# Side chains at the interface of a minibinder and molybdenum cofactor guanylyltransferase protein B

The target was molybdenum cofactor guanylyltransferase protein B.

Target sequence: MKRKIIAFSGPSNSGKTTLITKIANKFIQEGLKILIIKHDPSDKAQFDFNGKDSFKFFQTGAEVMVLSPTRTTFFSHQQRNILESLKMIDDFDLCMVEGLKNLDLPRISVFCKKIDEDYFAFSNAIASYEKIEYKNLQWLDLNDLESICAYILKNAKNL

Starting binder sequence: GELADLARAVEELVEAGESFLDSPEFYAKVLRRMPSFLNTLSPHEREFLQAIVRTYDELRARGASEEEIARRTREVGRRQVARVRAEAAQ

Predicted starting complex, target first:
Amino acid sequence: MKRKIIAFSGPSNSGKTTLITKIANKFIQEGLKILIIKHDPSDKAQFDFNGKDSFKFFQTGAEVMVLSPTRTTFFSHQQRNILESLKMIDDFDLCMVEGLKNLDLPRISVFCKKIDEDYFAFSNAIASYEKIEYKNLQWLDLNDLESICAYILKNAKNL
Amino acid sequence: GELADLARAVEELVEAGESFLDSPEFYAKVLRRMPSFLNTLSPHEREFLQAIVRTYDELRARGASEEEIARRTREVGRRQVARVRAEAAQ
């Protein structure tokens, strides 16, 4: 089965994480399998705590996998680009990417407040409360989650 | 006028159709789970997608190979585009 991918952009506090979460919840409720890839250029992500066995194992330089009754967690020292990451995880219908704006992906830029036209050059759609009319850009109404989900299903790229 | 409008409709159908033809299994799942997706499509796009998914489902049920499914769904897609082009020429 062909898997789909689409990306999201926007400045800090633009509402992109909130929107991605709402979309993922809706698609998962409908039975689609969703992968989310988040760009973390400042290396700020934290998912483990000092003193845990998994943390101690990770500090050795080893790759660590934790098998829990309800989830699997993988900790890796290896820096991977998106293509390498997608080779590791293939059991999904749709991948939503937050960031990585240098990639040639269909892209929704999200603005819950002021619209920033600097994002238009690498966007296919603008999600905002205020309607926009701009050549070659699709406006998506942030009040209409169903329409945004339909846009994604139609316009996401095949992997 | 009318000729320009129909030419635009054919172009839009061809663009959307390639995505539908590349992932018929995905859209078969979408139509089962989210049938309201059809309401977001133009009439030509809706007809196209429904034809592709119907063909996919029938071939899948018969145990056809993925290669045969891809070939047959593309044949259906070509017929749909040809039909719209013929309408535009009238």

Every structure and outcome described here was predicted by computation, and none was measured.

## Helix 2 and the loop after it

Against the target, the binder's Phe26Tyr variant was predicted to perform far worse than the starting design, which remained the current lead. Phe26, in helix 2, had rested against target Lys4, Asp93 and Leu153, but with tyrosine the binder could not be placed reliably. Tyrosine adds only a hydroxyl at the ring tip, so perhaps that group landed where it lost water without finding a hydrogen-bond partner.

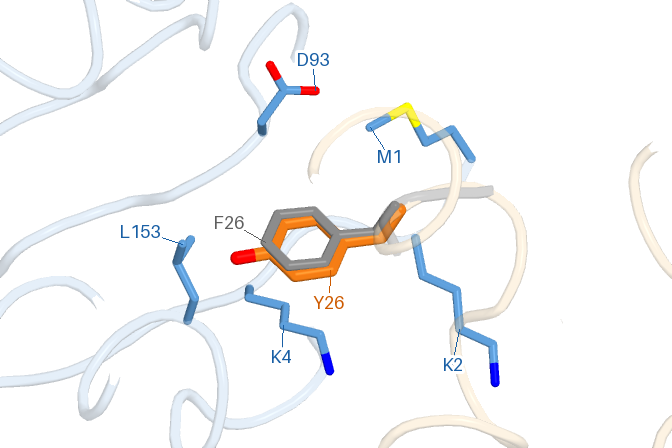
Phe26Tyr, with the old side chain in gray, the new one in orange, and target Met1, Lys2, Lys4, Asp93 and Leu153 in blue. These views use one predicted model apiece and draw its polar contacts as dashes; a bond that most other predictions lack is treated as absent in the text.

The Phe26Arg variant, set against the current lead, was modelled as a far weaker binder. It gave no dependable complex. Arginine might seem a natural partner for target Asp93, but it gives up the aromatic ring beside target Leu153 and brings positive charge toward target Lys4. Either change could have been costly.

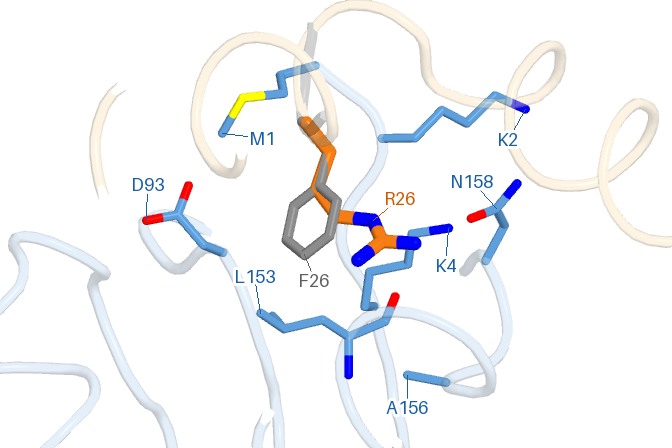
Phe26Arg overlaid on the lead's pose, with target residues including Lys4, Asp93 and Leu153.

Met34Tyr gave a candidate predicted to be on par with the current lead, and it was not kept. Met34, in the loop after helix 2, lay against target Phe27, Glu30 and Leu153. Tyrosine held those contacts and also reached target Lys26 and Cys149, while binder Phe37 lost touch with target Lys154. A wider footprint at one position did not add up to a better design.

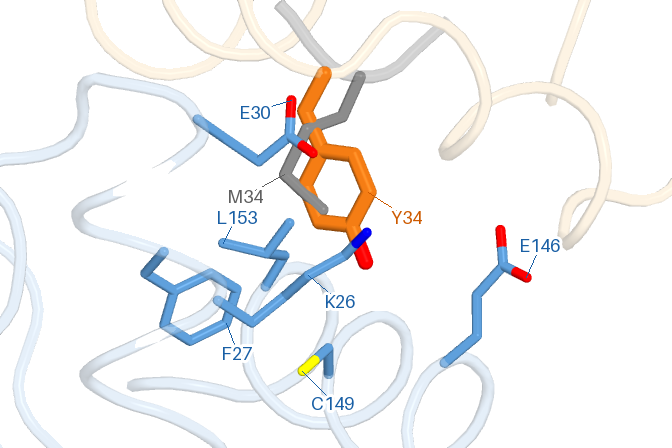
Met34Tyr with target Lys26, Phe27, Glu30, Glu146, Cys149 and Leu153.

Against the target, Val30Ala was computed to perform far worse than the current lead. Val30, one helical turn beyond binder Phe26, had contacted only target Leu153, yet trimming it left the binding mode unresolved. Removing two methyl groups probably opened a gap in the hydrophobic cover around that leucine.

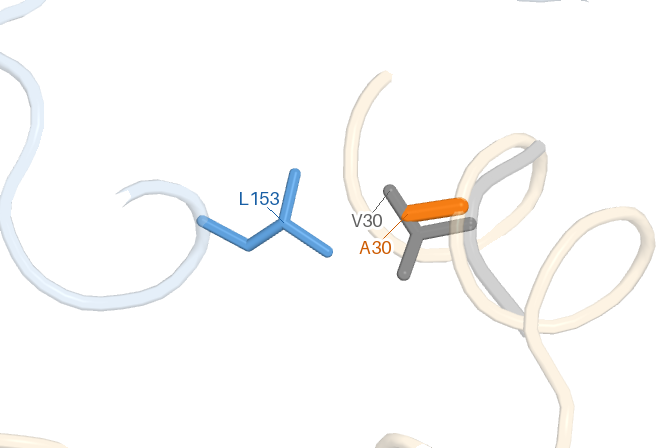
Val30Ala with target Leu153.

The Met34Lys variant, set against the current lead, was a stronger predicted binder and took its place. Lysine gave up methionine's contact with target Phe27, stayed against Glu30 and Leu153, and formed salt bridges with Glu30 and Glu146. Its hydrocarbon stem can pack much as methionine does while its tip carries a charge. The two acidic partners apparently outweighed the nearby positive charge of target Lys26.

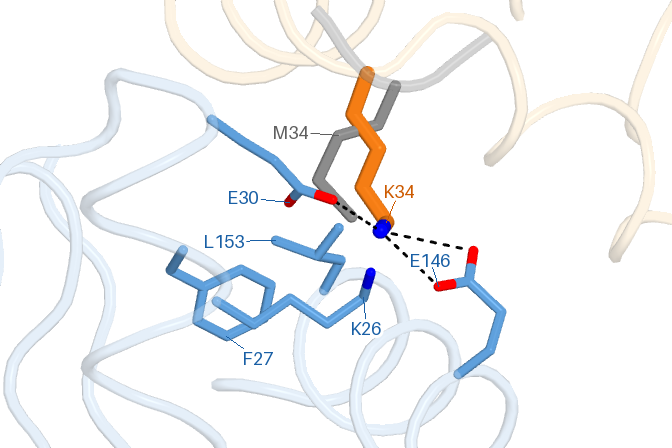
Met34Lys with target Lys26, Phe27, Glu30, Glu146 and Leu153.

## Polar contacts near target Lys4 and Glu30

Ser19Gln left predicted binding about level with the current lead, so serine stayed. Ser19, in helix 1, hydrogen-bonded to target Lys4. Glutamine only grazed that lysine and target Lys154, Asn155 and Ala156, and binder Tyr27 also slipped away from Lys4. This suggested that the serine's hydrogen bond was dispensable.

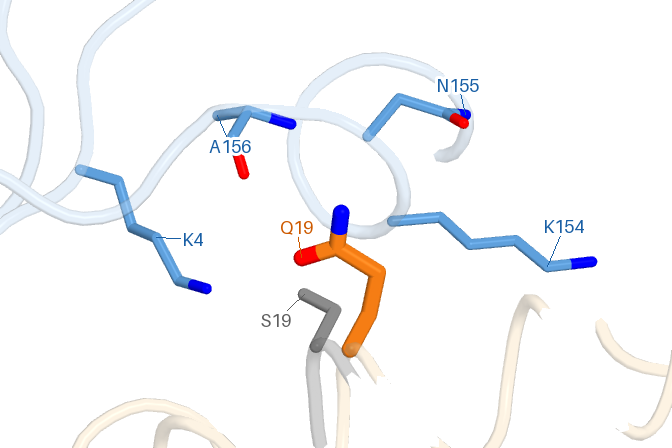
Ser19Gln with target Lys4, Lys154, Asn155 and Ala156.

Against the target, Lys34Gln was predicted to do far worse than the current lead. No trustworthy arrangement of the two chains emerged. Neutral glutamine cannot reproduce the salt bridges to target Glu30 and Glu146, and it offers target Leu153 less nonpolar surface than methionine or tyrosine. It may therefore have lacked both useful properties at this position.

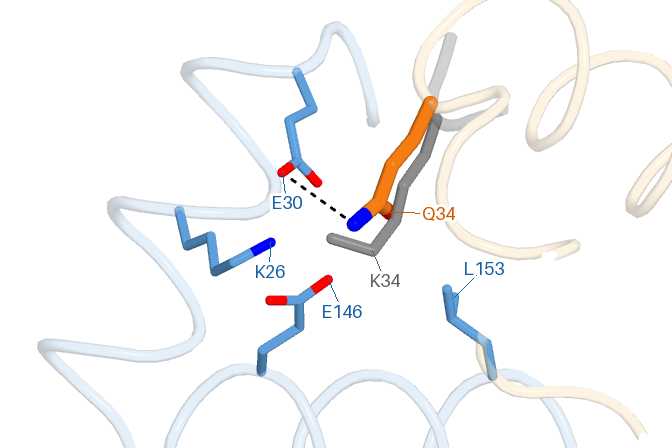
Lys34Gln with target Lys26, Glu30, Glu146 and Leu153.

The Arg33His variant, set against the current lead, was modelled as an equivalent binder and was not carried forward. Arg33, in helix 2, leaned on target Glu30. Histidine instead hydrogen-bonded to that residue's backbone and touched target Gly31, apparently an even trade between two polar side chains.

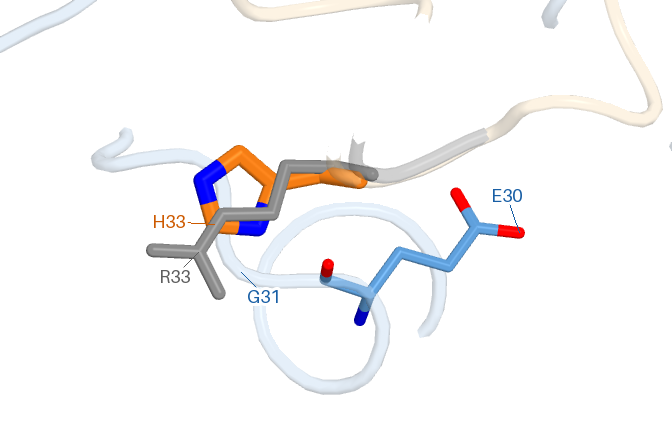
Arg33His with target Glu30 and Gly31.

## The site between target Lys4, Asp93 and Leu153

With Phe26Leu, the binder was expected to bind far more poorly than the current lead. The prediction did not settle on a complex. Leucine is hydrophobic, but it is smaller than phenylalanine and not flat, so hydrophobicity alone seemed insufficient to span target Lys4, Asp93 and Leu153.

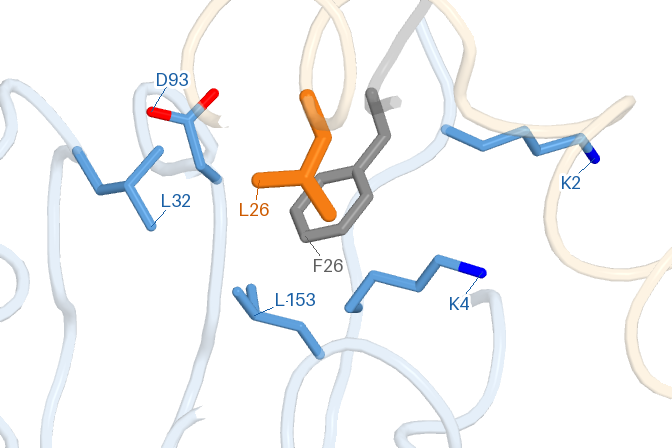
Phe26Leu with target Lys2, Lys4, Leu32, Asp93 and Leu153.

Against the target, Phe26Trp was predicted to outperform the current lead, and it was adopted alongside Met34Lys. Tryptophan preserved the packing with target Lys4 and Leu153 and hydrogen-bonded to the backbone of Asp93. Binder Arg33 gained contact with target Gly31 and Leu32, while binder Leu41 drew back from target Lys154. The indole offers a broad aromatic face and an NH donor, which was plausibly better positioned than tyrosine's hydroxyl.

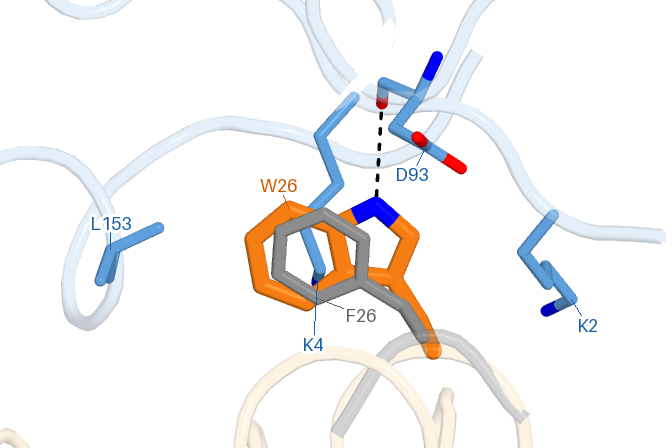
Phe26Trp with target Lys2, Lys4, Asp93 and Leu153.

## Helices 1, 3 and 4

The Ala16Asn variant, set against the current lead, was computed to be a far weaker binder. Ala16, in helix 1, had only skimmed target Lys154, and the variant could not be positioned with any certainty. So faint a contact does not explain the loss. Asparagine is larger and less favorable in helices than alanine, and may have disturbed the binder's own fold.

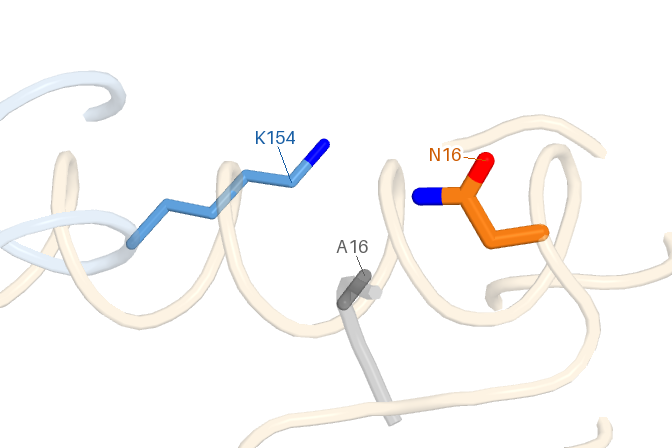
Ala16Asn overlaid on the lead's pose, with target Lys154.

Pro43Glu produced a candidate expected to bind about as well as the current lead, which stayed unchanged. Neither residue made lasting contact with the target from this position in helix 4. That fits with so large a chemical change having little effect.

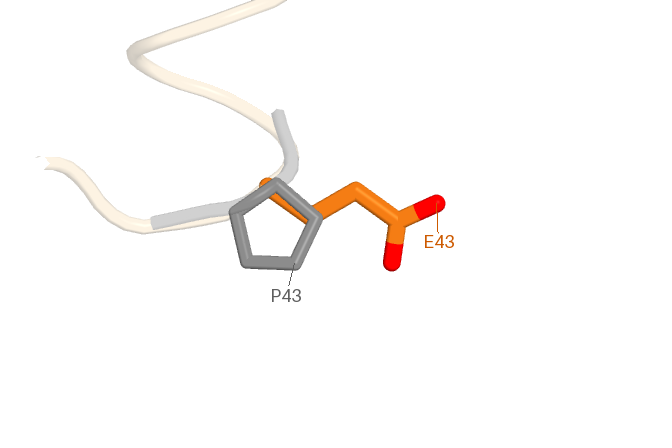
Pro43Glu, with no target residue near enough to be drawn.

Against the target, Thr40His was modelled as performing better than the current lead and was carried forward. Thr40, in helix 3, had touched only target Ala150, whereas histidine also covered Glu146 and Ser147. Binder Arg33 renewed its contact with target Glu30, and binder Ser36 lost its hydrogen bond to target Glu146. The ring's wider reach along the target helix probably more than repaid that loss.

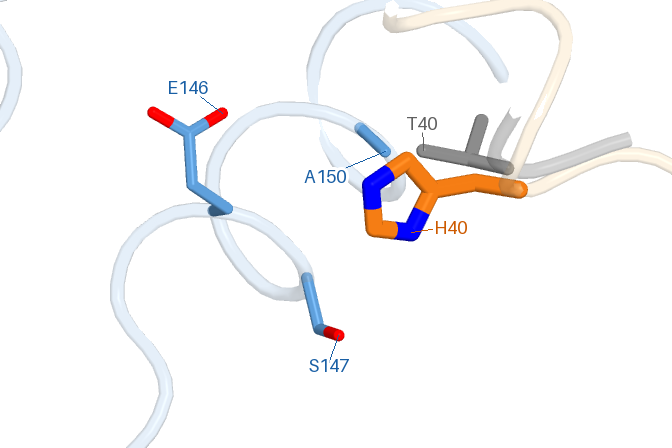
Thr40His with target Glu146, Ser147 and Ala150.

The Leu21Thr variant, set against the current lead, was a stronger predicted binder and replaced it. Neither side chain at this helix 1 position engaged the target consistently. Nearby, binder Ser23 recovered a hydrogen bond to target Asn158, also present in the starting design, and lost contact with target Lys2. A small shift in the adjoining loop is possible, but the contacts do not establish the cause.

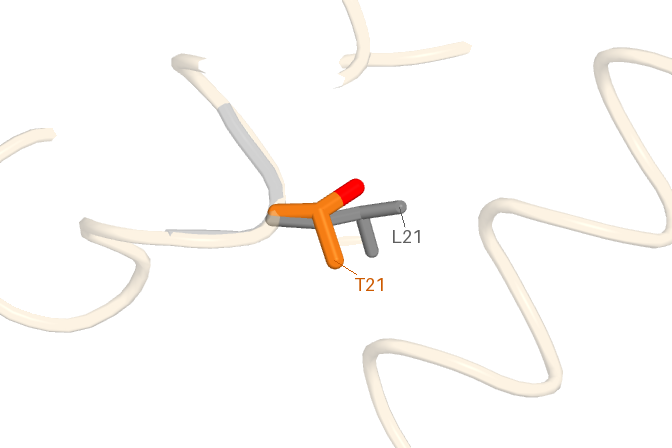
Leu21Thr, with no target residue close enough to show.

## Helix 2 and the connecting loops

Ser23Tyr made a poorer predicted binder than the current lead. Ser23, in the loop before helix 2, hydrogen-bonded to target Lys4 and Asn158. Tyrosine exchanged those bonds for packing against target Lys2, Arg3, Lys4 and Asn158 and a hydrogen bond to the backbone of Leu159. Binder Trp26 gained contact with target Lys2, but binder Asp22 lost its backbone hydrogen bond to that lysine, and binder Glu25 left target Met1. The bulky ring seemed to displace more useful interactions than it added.

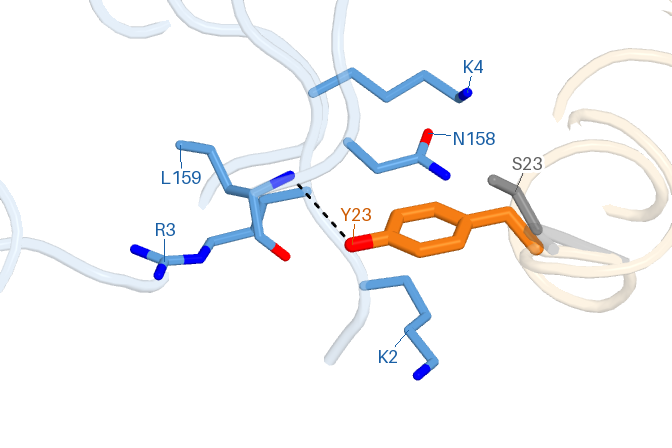
Ser23Tyr with target Lys2, Arg3, Lys4, Asn158 and Leu159.

Against the target, Arg33Ile was predicted to fare far worse than the current lead. Arginine had lain against target Glu30, and with isoleucine no credible complex appeared. Since histidine had been tolerated in an earlier lead, arginine itself was probably not essential. A branched, nonpolar side chain may simply be a poor neighbor for this acidic patch.

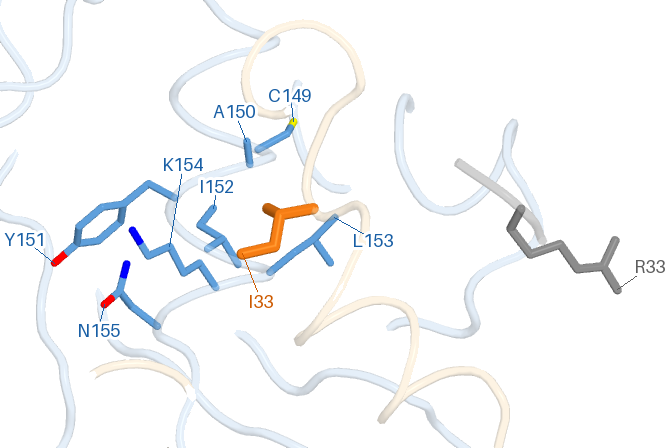
Arg33Ile overlaid on the lead's pose, with target residues Cys149 through Asn155.

The Tyr27Ile variant, set against the current lead, was modelled as a far weaker binder. Its placement on the target was uncertain. Tyr27, in helix 2, had both touched target Lys4 and hydrogen-bonded to the backbone of Leu153. Isoleucine has neither the reach nor the hydroxyl, and this candidate could not separate the two effects.

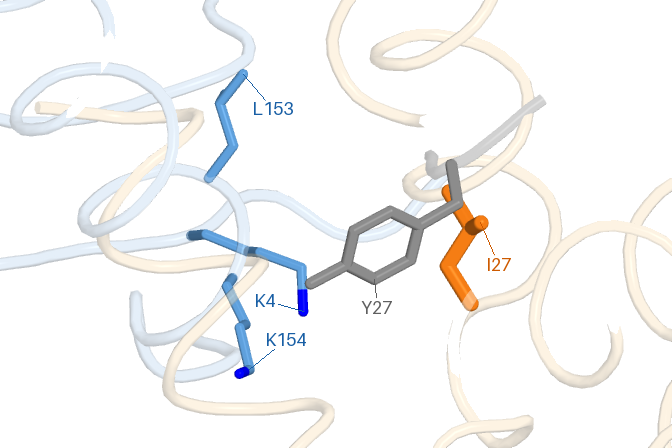
Tyr27Ile overlaid on the lead's pose, with target Lys4, Leu153 and Lys154.

With Leu41His, predicted binding was far poorer than that of the current lead. Leu41, in the loop after helix 3, only brushed target Lys154, whereas histidine settled against it. Binder Ser36 and His40 gained hydrogen bonds to target Glu146, and the His40 backbone gained one to target Lys154. However, His40 left target Ser147, and the hydrogen bonds from binder Asp22 to target Lys2 and from binder Tyr27 to target Leu153 disappeared. The local gains may have come at the expense of how the whole binder was seated.

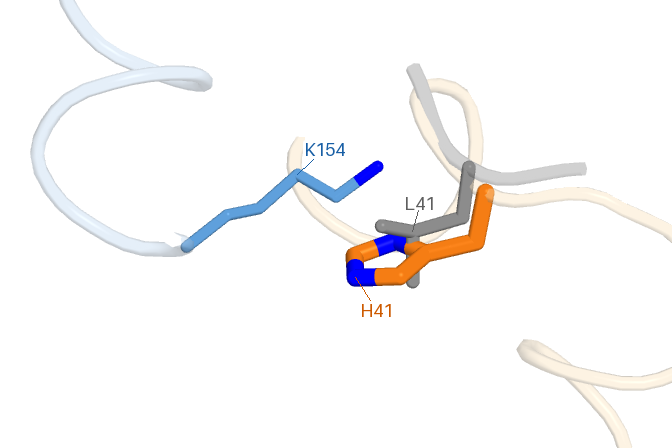
Leu41His with target Lys154.

## The interface as a whole

The best design carried Leu21Thr/Phe26Trp/Met34Lys/Thr40His and was predicted to bind far better than the starting design.

Final binder sequence: GELADLARAVEELVEAGESFTDSPEWYAKVLRRKPSFLNHLSPHEREFLQAIVRTYDELRARGASEEEIARRTREVGRRQVARVRAEAAQ

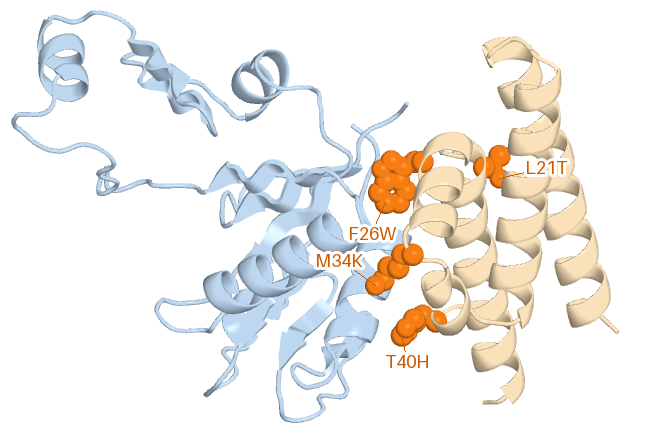
The final complex, with the target in pale blue, the binder in pale orange and the side chains that differ from the start as orange spheres.

The predictions favored a binder that surrounded target Leu153, using Trp26, Val30, the stem of Lys34 and Phe37, with Tyr27 bonded to its backbone. Binder position 26 did best with tryptophan and accepted phenylalanine, but not tyrosine, leucine or arginine. Position 30 favored valine's bulk over alanine, and position 27 favored tyrosine over isoleucine. Phe37 was never varied, nor were binder Lys29 and Glu45, which formed salt bridges with target Asp93 and Lys154, so their importance remained untested.

Around that center, the predictions favored polar side chains matched to their neighbors. These were lysine at binder position 34, between target Glu30 and Glu146, arginine or histidine at 33, histidine at 40, and a small, hydrogen-bonding serine at 23. Threonine at 21 helped without steady target contact, while positions 19 and 43 tolerated the single mutation tried at each.

The changes to avoid, by these predictions, were thinning the packing around target Leu153, replacing binder Lys34 with glutamine, and putting isoleucine at binder position 33 or tyrosine at 23. Binder Ala16 and Leu41 also called for caution, since asparagine and histidine, respectively, were very costly at positions that had hardly met the target.